The target is a CRM domain-containing protein from Thermofilaceae: MRGGSRLRKLLRLPQGFITARTTSQTMSSSVFQRKDVPVVNVGKKGLDEGVIEEINNILESRGIVKVKLLKNFRETYGLSPEEVAVIISQRLGAEILGVRGFVIAFRKRRAA

The starting design is a 72-residue minibinder: PEERVRRIRRLLRRFLREARELGGDAEPFVRLILEQAPVLSEEAVEELIEHYRRRIEARRRRREAAEGAAAQ

In silico complex, binder last:
Amino acid sequence: MRGGSRLRKLLRLPQGFITARTTSQTMSSSVFQRKDVPVVNVGKKGLDEGVIEEINNILESRGIVKVKLLKNFRETYGLSPEEVAVIISQRLGAEILGVRGFVIAFRKRRAA
Amino acid sequence: PEERVRRIRRLLRRFLREARELGGDAEPFVRLILEQAPVLSEEAVEELIEHYRRRIEARRRRREAAEGAAAQ
């Protein structure tokens, strides 16, 4: 594995999701099934300031968000959801919870 | 500090040339990453480039295989 696996390390889900049935960590893999998690759609305008601000506002108010990459985004930019997850995580300081299909889940990073 | 962004621009410019040689169109990818360069670490950019390069290479191999089959 000569370099391609480094991006996978950056996208690795936080450990600890299995530790308790009632904590938000236990719900990380189930975040994609929850209907109460807000969803931000990303289209051909890409990761413009409006989309980034919307994602950030939801993270600040709710602590959690799903980002869905629409078909026109994927066709316009050719980015994978894993690549987009890294970009958004770096830009907002958000924790990546995971990727399912073309949906990425983020959590607000805790202050250290 | 701004030397990191300059190095990132150099990496992206080099990758754009490499992608063209592989028959891929990386201009939308490079443009989007370049817009994000001030907030991206150099390591993150290197990982993004490598991940994208592997996807282009896989597409090239599939294209070459299909052309070989059509020639038969």
């Amino acid at each position: 594995m000569r370099g391609g696996s480094r991006l996978r390390k950056l996208l690795r889900l936080p450990q600890g999701f299995i530790t308790a049935r009632t904590t938000s960590q236990t719900m990380s893999s189930s975040v994609f099934q929850r209907k109460d998690v807000p969803v931000v759609n990303v289209g051909k305008k890409g990761l413009d300031e409006g989309v980034i601000e919307e994602i950030n506002n939801i993270l600040e108010s709710r602590g959690i968000v799903k980002v869905k990459l629409l078909k026109n985004f994927r066709e316009t930019y050719g980015l994978s959801p894993e690549e987009v997850a890294v970009i958004i995580s770096q830009r907002l300081g958000a924790e990546i919870l995971g990727v399912r299909g073309f949906v990425i889940a983020f959590r607000k990073r805790r202050a250290a | 500090p701004e030397e990191r962004v300059r190095r990132i621009r150099r990496l992206l410019r080099r990758f754009l040339r490499e992608a063209r040689e592989l028959g891929g169109d990386a201009e939308p990818f490079v443009r989007l990453i370049l817009e994000q360069a001030p907030v991206l670490s150099e390591e993150a950019v290197e990982e993004l480039i490598e991940h994208y390069r592997r996807r282009i290479e896989a597409r090239r191999r599939r294209r070459e295989a299909a052309e070989g089959a059509a020639a038969q």

The site on the target combines helical residues (Arg6, Leu7, Leu10, Phe73, Thr76, Tyr77, Glu82, Glu83, Val86, Ile87, Gln90 and Arg91) with loop residues (Gly4, Ser5, Gly46, Leu47, Gly78, Leu79 and Ser80). The binder meets it with helix 2, helix 3 and the loop between them.

All structures and changes in binding described here are computed, not measured. Each mutant is made from, and compared with, the baseline, meaning the best design so far. Replacements are always in the binder.

## Mutant 1: position 28

Is the interaction with the target likely to be reinforced by Pro28→Glu?

Prediction: No, it is likely to be badly undermined. Pro28, in helix 2, rests against the target's Tyr77, whereas the glutamate mutant has no reliable bound pose. A carboxylate may be costly to place beside that aromatic ring, where it could lose water without gaining a charged partner.

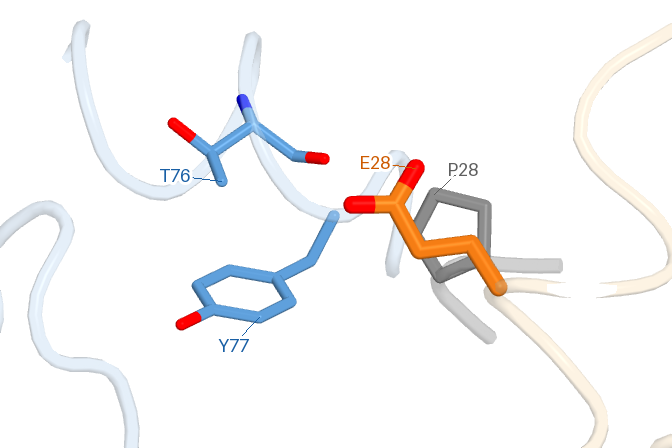
Pro28→Glu laid onto the baseline pose near Thr76 and Tyr77, with the old side chain gray, the new one orange and target residues blue. Each close-up shows one of several predicted models, with close polar atoms joined by dashes; the discussion ignores those that don't recur across predictions.

## Mutant 2: position 54

Would Arg54→Trp make the binder better?

Prediction: Probably not; it looks about unchanged. Neither arginine nor tryptophan at this helix 3 position keeps a steady contact with the target. A large aromatic ring presumably adds little without a surface to lie on, and the baseline stays.

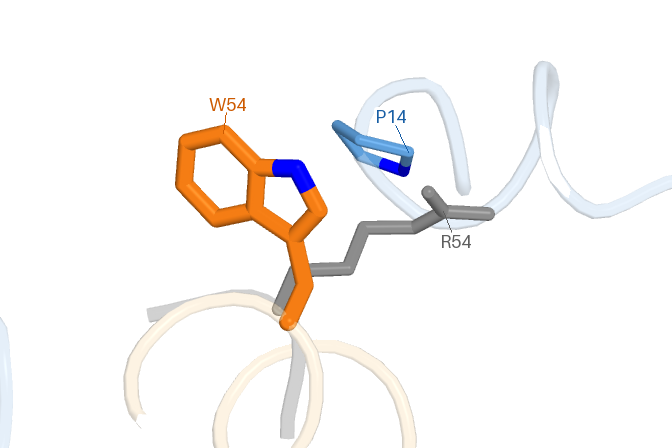
Arg54→Trp near the target's Pro14, with the old binder laid onto the new pose.

## Mutant 3: positions 32 and 59

Can I order Leu32→Met + Arg59→Ala without worrying about losing binding?

Prediction: Yes, binding is expected to improve. Leu32, in helix 2, sits against the target's Tyr77 and Leu79. Methionine keeps both and also reaches Leu47 and Phe73, as suits a longer, flexible side chain in a hydrophobic patch. Position 59, in helix 3, has no lasting target contact before or after, while the binder's Tyr52 gains packing against Glu83.

Methionine is the more obvious explanation, but neither replacement is tested alone. Both enter the baseline.

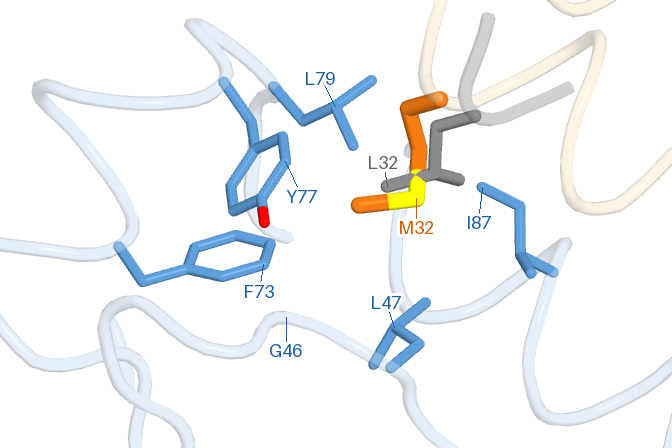
Leu32→Met among the target's Leu47, Phe73, Tyr77 and Leu79.

## Mutant 4: position 29

I'm tempted to drop Phe29→Asn from the panel. Would that mean missing a better binder?

Prediction: No, drop it; modelled binding declines sharply. Phe29, in helix 2, lies against the target's Leu79, and with asparagine the binder cannot be placed with confidence. A small polar amide is probably a poor substitute for a ring covering a hydrophobic side chain.

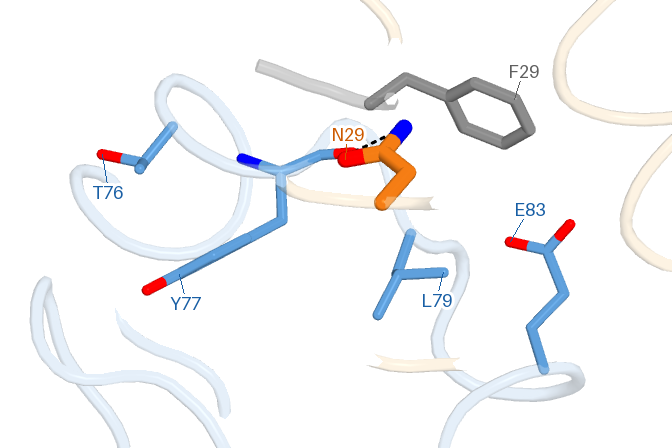
Phe29→Asn beside the target's Thr76, Tyr77, Leu79 and Glu83.

## Mutant 5: position 36

Is the Gln36→Leu mutant a weaker or stronger partner for the target?

Prediction: Much weaker, it appears. Gln36, in helix 2, both packs against the target's Ile87 and hydrogen-bonds to Arg91. The leucine mutant yields no dependable pose. Leucine could supply the packing but has no side-chain acceptor for arginine, which suggests that the polar amide matters here.

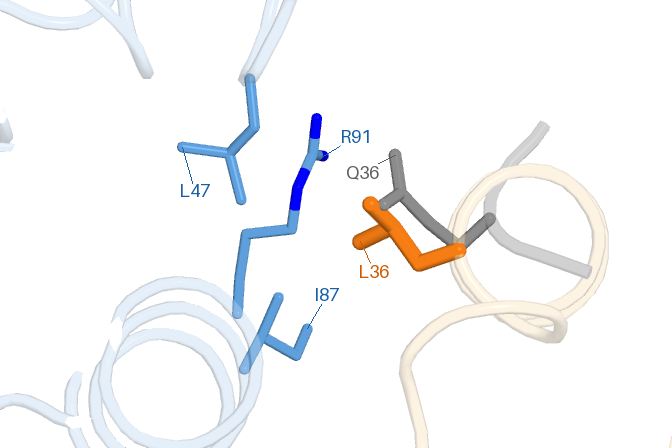
Gln36→Leu with the target's Leu47, Ile87 and Arg91.

## Mutant 6: position 40

Does the Leu40→Ala mutant lose affinity for the target?

Prediction: Yes, much of the computed affinity is lost. Leu40, in the loop between helices 2 and 3, leans on the target's Gln90. With alanine, the binder's placement becomes uncertain. A methyl group may be too small to maintain that contact or to support the loop.

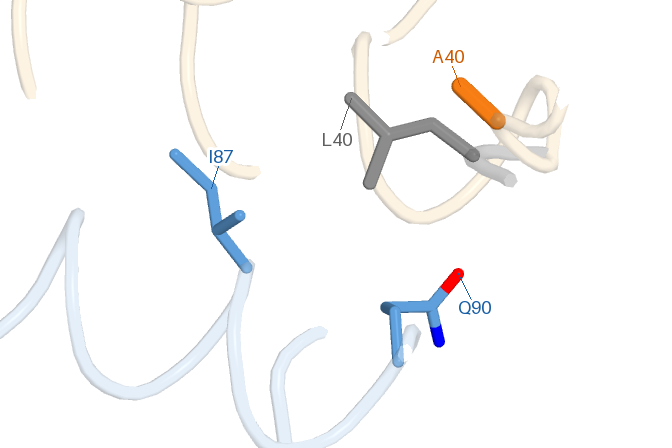
Leu40→Ala laid onto the baseline pose near the target's Ile87 and Gln90.

## Mutant 7: position 55

Is Arg55→Glu likely to reinforce the interaction?

Prediction: No, it is likely to undermine it severely. From helix 3, Arg55 forms a salt bridge with the target's Glu83, hydrogen-bonds to the backbone of Gly78 and packs against Ser80. No convincing complex emerges with glutamate. Reversing the charge removes a hydrogen-bond donor and would probably turn attraction to Glu83 into repulsion.

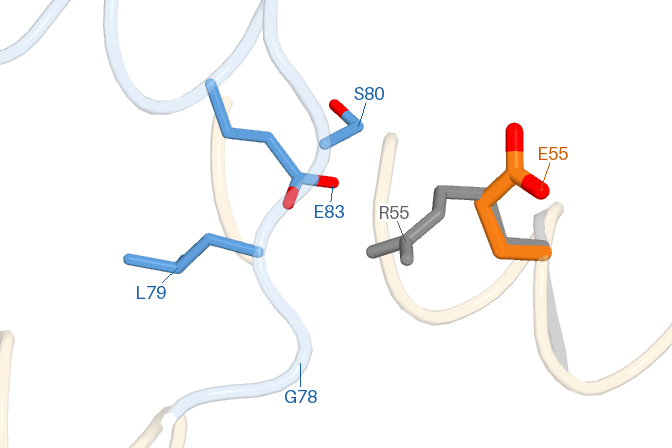
Arg55→Glu laid onto the baseline pose by the target's Gly78, Leu79, Ser80 and Glu83.

## Mutant 8: position 51

Would His51→Ala improve the binder?

Prediction: Probably not; it looks far worse. His51, a helical turn from Arg55, lies against the target's Glu83 and hydrogen-bonds to it. Alanine has neither the reach nor the polar ring, and its mutant lacks a trustworthy pose. Glu83 seems to need partners beyond the arginine.

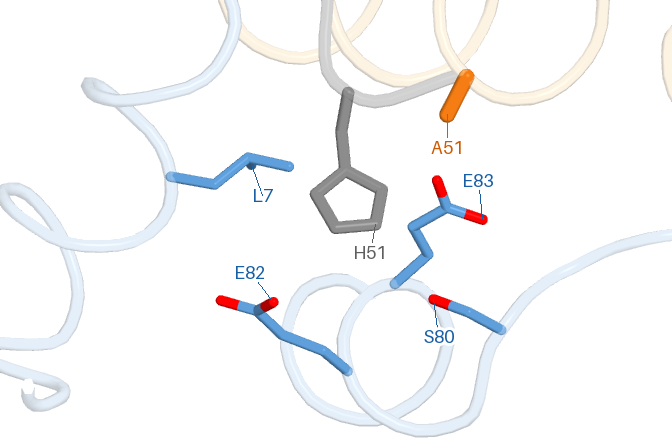
His51→Ala near the target's Leu7, Ser80, Glu82 and Glu83.

## Mutant 9: position 39

Can I order Val39→Ser without fear of losing binding?

Prediction: Yes, binding is expected to improve. Valine and serine both touch the target's Arg91 from the end of helix 2, so the contacts do not explain the gain. A small, neutral, polar side chain may simply sit more comfortably beside arginine. Ser39 joins the baseline.

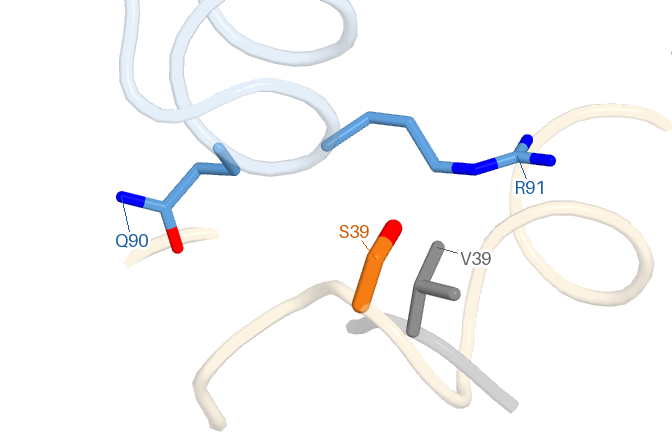
Val39→Ser beside the target's Gln90 and Arg91.

## Mutant 10: positions 40 and 52

Would dropping Leu40→Tyr + Tyr52→Arg from the panel mean missing a better binder?

Prediction: No, drop it; computed binding falls steeply. In the loop, Tyr40 extends leucine's contact with the target's Gln90 to Ile87 and Arg91. In helix 3, Tyr52 packs against Glu83 and hydrogen-bonds to it through the binder's backbone. Arg52 instead forms a salt bridge with Glu83 and a hydrogen bond to the backbone of Gly78.

Meanwhile, the binder's Ile33 and Gln36 both lose Ile87, and Gln36 loses its bond to Arg91. The bulky tyrosine may displace them, though either replacement could be responsible. Attractive new contacts can come at the expense of established ones.

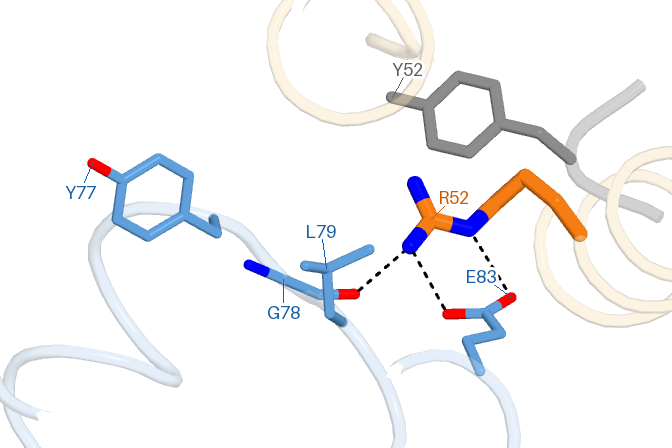
Tyr52→Arg with the target's Tyr77, Gly78, Leu79 and Glu83.

## Mutant 11: position 52

Is the Tyr52→His mutant a weaker or stronger partner for the target?

Prediction: Stronger, it appears. Histidine retains tyrosine's packing and backbone hydrogen bond with the target's Glu83, and adds a hydrogen bond from its side chain. The shorter ring probably puts a donor at a suitable distance from the carboxylate. His52 is carried forward.

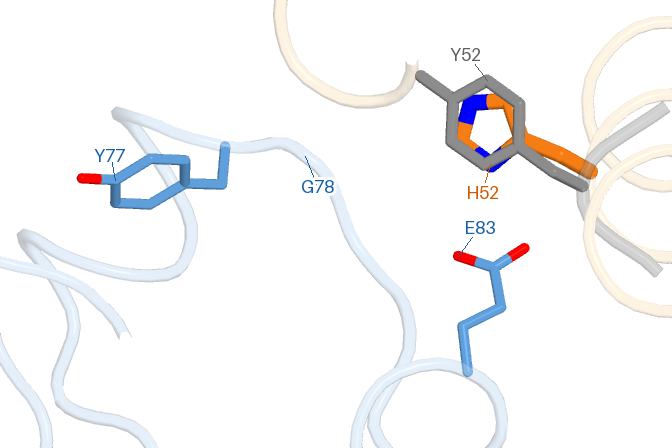
Tyr52→His near the target's Tyr77, Gly78 and Glu83.

## Mutant 12: position 28

Does the Pro28→Gly mutant lose affinity for the target?

Prediction: No, it is computed to gain affinity. Proline's packing against the target's Tyr77 gives way to only glancing contact with Thr76 and Tyr77. However, the backbone of the binder's neighbouring Phe29 now hydrogen-bonds to the backbone of Tyr77. Removing the ring may let the main chains approach each other.

This also suggests that Glu28 suffered from its own charge or bulk, more than from the loss of proline. Gly28 enters the baseline.

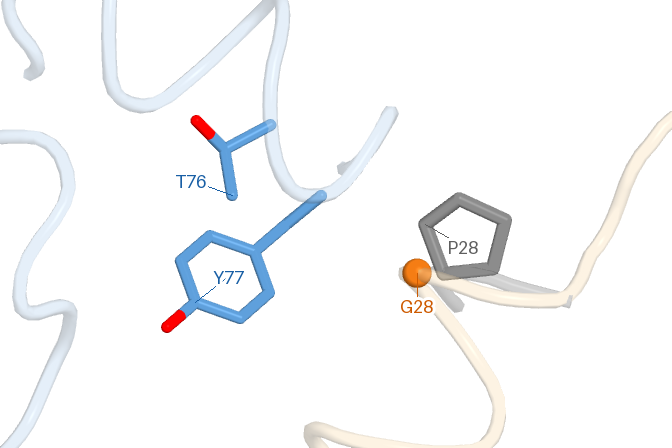
Pro28→Gly beside the target's Thr76 and Tyr77.

## Mutant 13: position 54

Is the interaction likely to be reinforced by Arg54→Thr?

Prediction: No, it is likely left much as it is. In the current baseline, Arg54 only brushes the target's Gly4 and Ser5, and threonine makes no persistent contact. As with tryptophan, the position seems too peripheral to matter much. Arg54 stays.

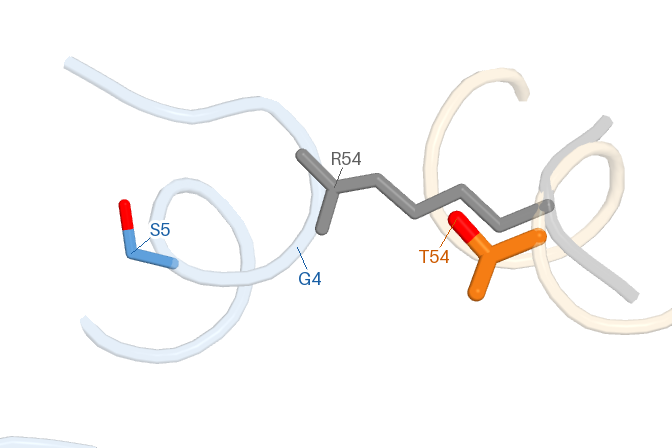
Arg54→Thr near the target's Gly4 and Ser5.

## Mutant 14: position 36

Would Gln36→Arg make the binder better?

Prediction: Probably not; it looks worse. Gln36 by now hydrogen-bonds to the backbone of the target's Leu47 as well as to Arg91. Arginine preserves the Leu47 bond and the packing against Ile87, but trades the Arg91 bond for a close approach of like charges. The binder's Glu47 also loses contact with the target's Leu10.

Together with the leucine mutant, this points to a need for an amide, which can both donate and accept hydrogen bonds.

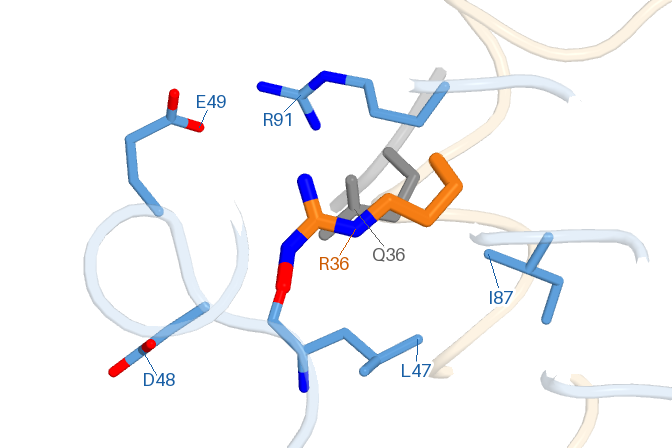
Gln36→Arg among the target's Leu47, Asp48, Glu49, Ile87 and Arg91.

## Mutant 15: position 44

Can I order Ala44→Met without worrying about losing binding?

Prediction: Yes, binding is expected to hold about steady. Ala44, in helix 3, touches the target's Gln90, and methionine also reaches Arg6, Leu10 and Val86. In exchange, the binder's Glu47 loses Arg6 and Leu10, and Ser41 loses its backbone hydrogen bond to Gln90. Gains and losses apparently cancel, so Ala44 remains.

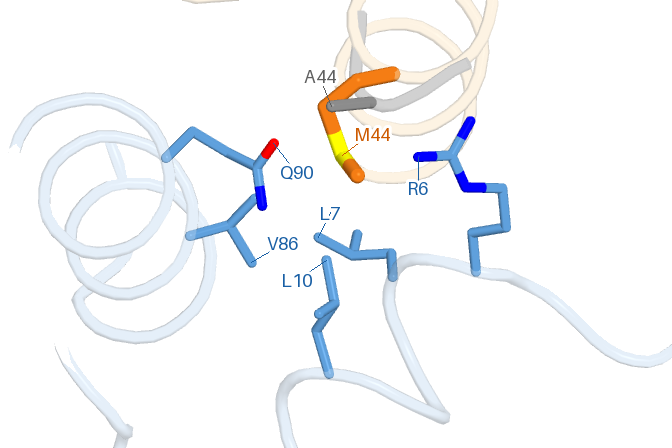
Ala44→Met among the target's Arg6, Leu7, Leu10, Val86 and Gln90.

## Mutant 16: position 48

I'm tempted to leave out Leu48→Phe. Would I miss a better binder?

Prediction: No, leave it out; modelled binding declines. Leu48, in helix 3, nestles against the target's Glu83 and Val86, and phenylalanine adds Ile87. The binder's Met32 gains Gly46 and Leu40 gains Ile87, but Ile33 loses Ile87, Ala44 loses Gln90, and His51 no longer packs against Glu83. The larger ring seems to disturb an already close fit.

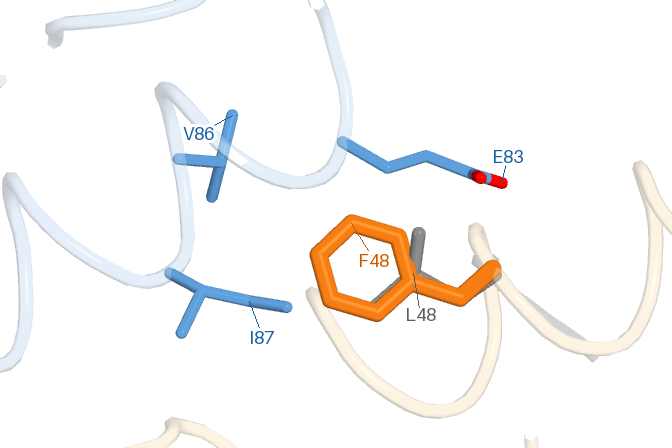
Leu48→Phe by the target's Glu83, Val86 and Ile87, with the old binder laid onto the new pose.

## Mutant 17: positions 28 and 39

Is the Gly28→Lys + Ser39→Asp mutant a weaker or stronger partner for the target?

Prediction: Far weaker, it appears. Where glycine only grazes the target's Thr76 and Tyr77, Lys28 packs against both and hydrogen-bonds to the backbone of Glu75. Asp39, despite its opposite charge, makes less contact with Arg91 than serine does.

The binder also shifts on the target. Its Gln36 gains packing on the target's Leu47, a hydrogen bond to the backbone of Lys45 and one from its own backbone to Arg91, but loses Ile87 and its side-chain bond to Arg91. The binder's Ser41 loses its backbone bond to Gln90. The shift may account for the decline, which cannot be assigned to either replacement alone.

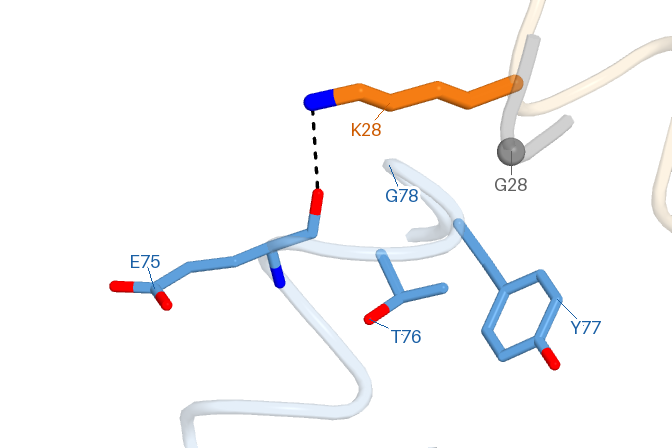
Gly28→Lys beside the target's Glu75, Thr76, Tyr77 and Gly78.

## The resulting design

The best design overall is mutant 12, which carries Pro28→Gly + Leu32→Met + Val39→Ser + Tyr52→His + Arg59→Ala. It has a confidently modelled interface and is predicted to bind far better than the starting design.

Its sequence is: PEERVRRIRRLLRRFLREARELGGDAEGFVRMILEQAPSLSEEAVEELIEHHRRRIEAARRRREAAEGAAAQ

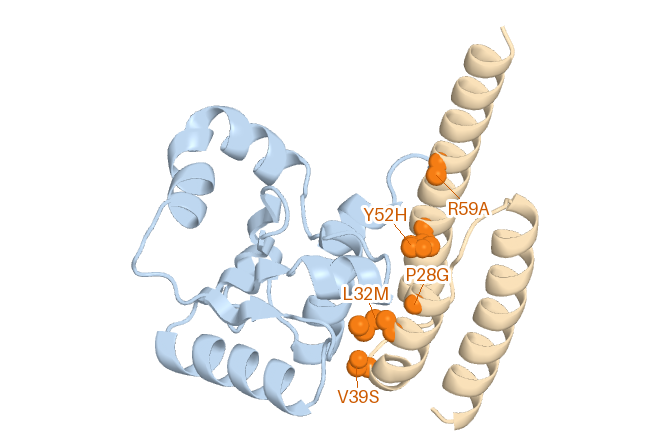
The whole final complex, with the target pale blue, the binder pale orange and side chains that differ from the start shown as orange spheres.

## What this target wants

The predictions favor hydrophobic cover from helix 2, with the binder's Phe29 on the target's Leu79, Met32 against Leu47, Phe73, Tyr77 and Leu79, and Ile33 on Ile87. Glycine is preferred at position 28, where it seems to allow a backbone hydrogen bond between the partners.

Around the target's Glu83, they favor hydrogen-bond donors and positive charge, supplied by the binder's His51, His52 and Arg55. Near the target's Arg91, they favor neutral polar residues, with glutamine at 36 and serine at 39. Leucines at 40 and 48 provide well-sized packing against Gln90 and against Glu83 and Val86, respectively. Position 54 tolerates quite different side chains, and enlarging position 44 brings no net gain.

The predictions argue against glutamate at 28 or 55, a small polar residue at 29, leucine or arginine at 36, and trimming 40 or 51 to alanine. They also discourage added bulk at 48, and more generally any new contact that displaces the binder's existing hold on the target's Ile87, Gln90 and Arg91.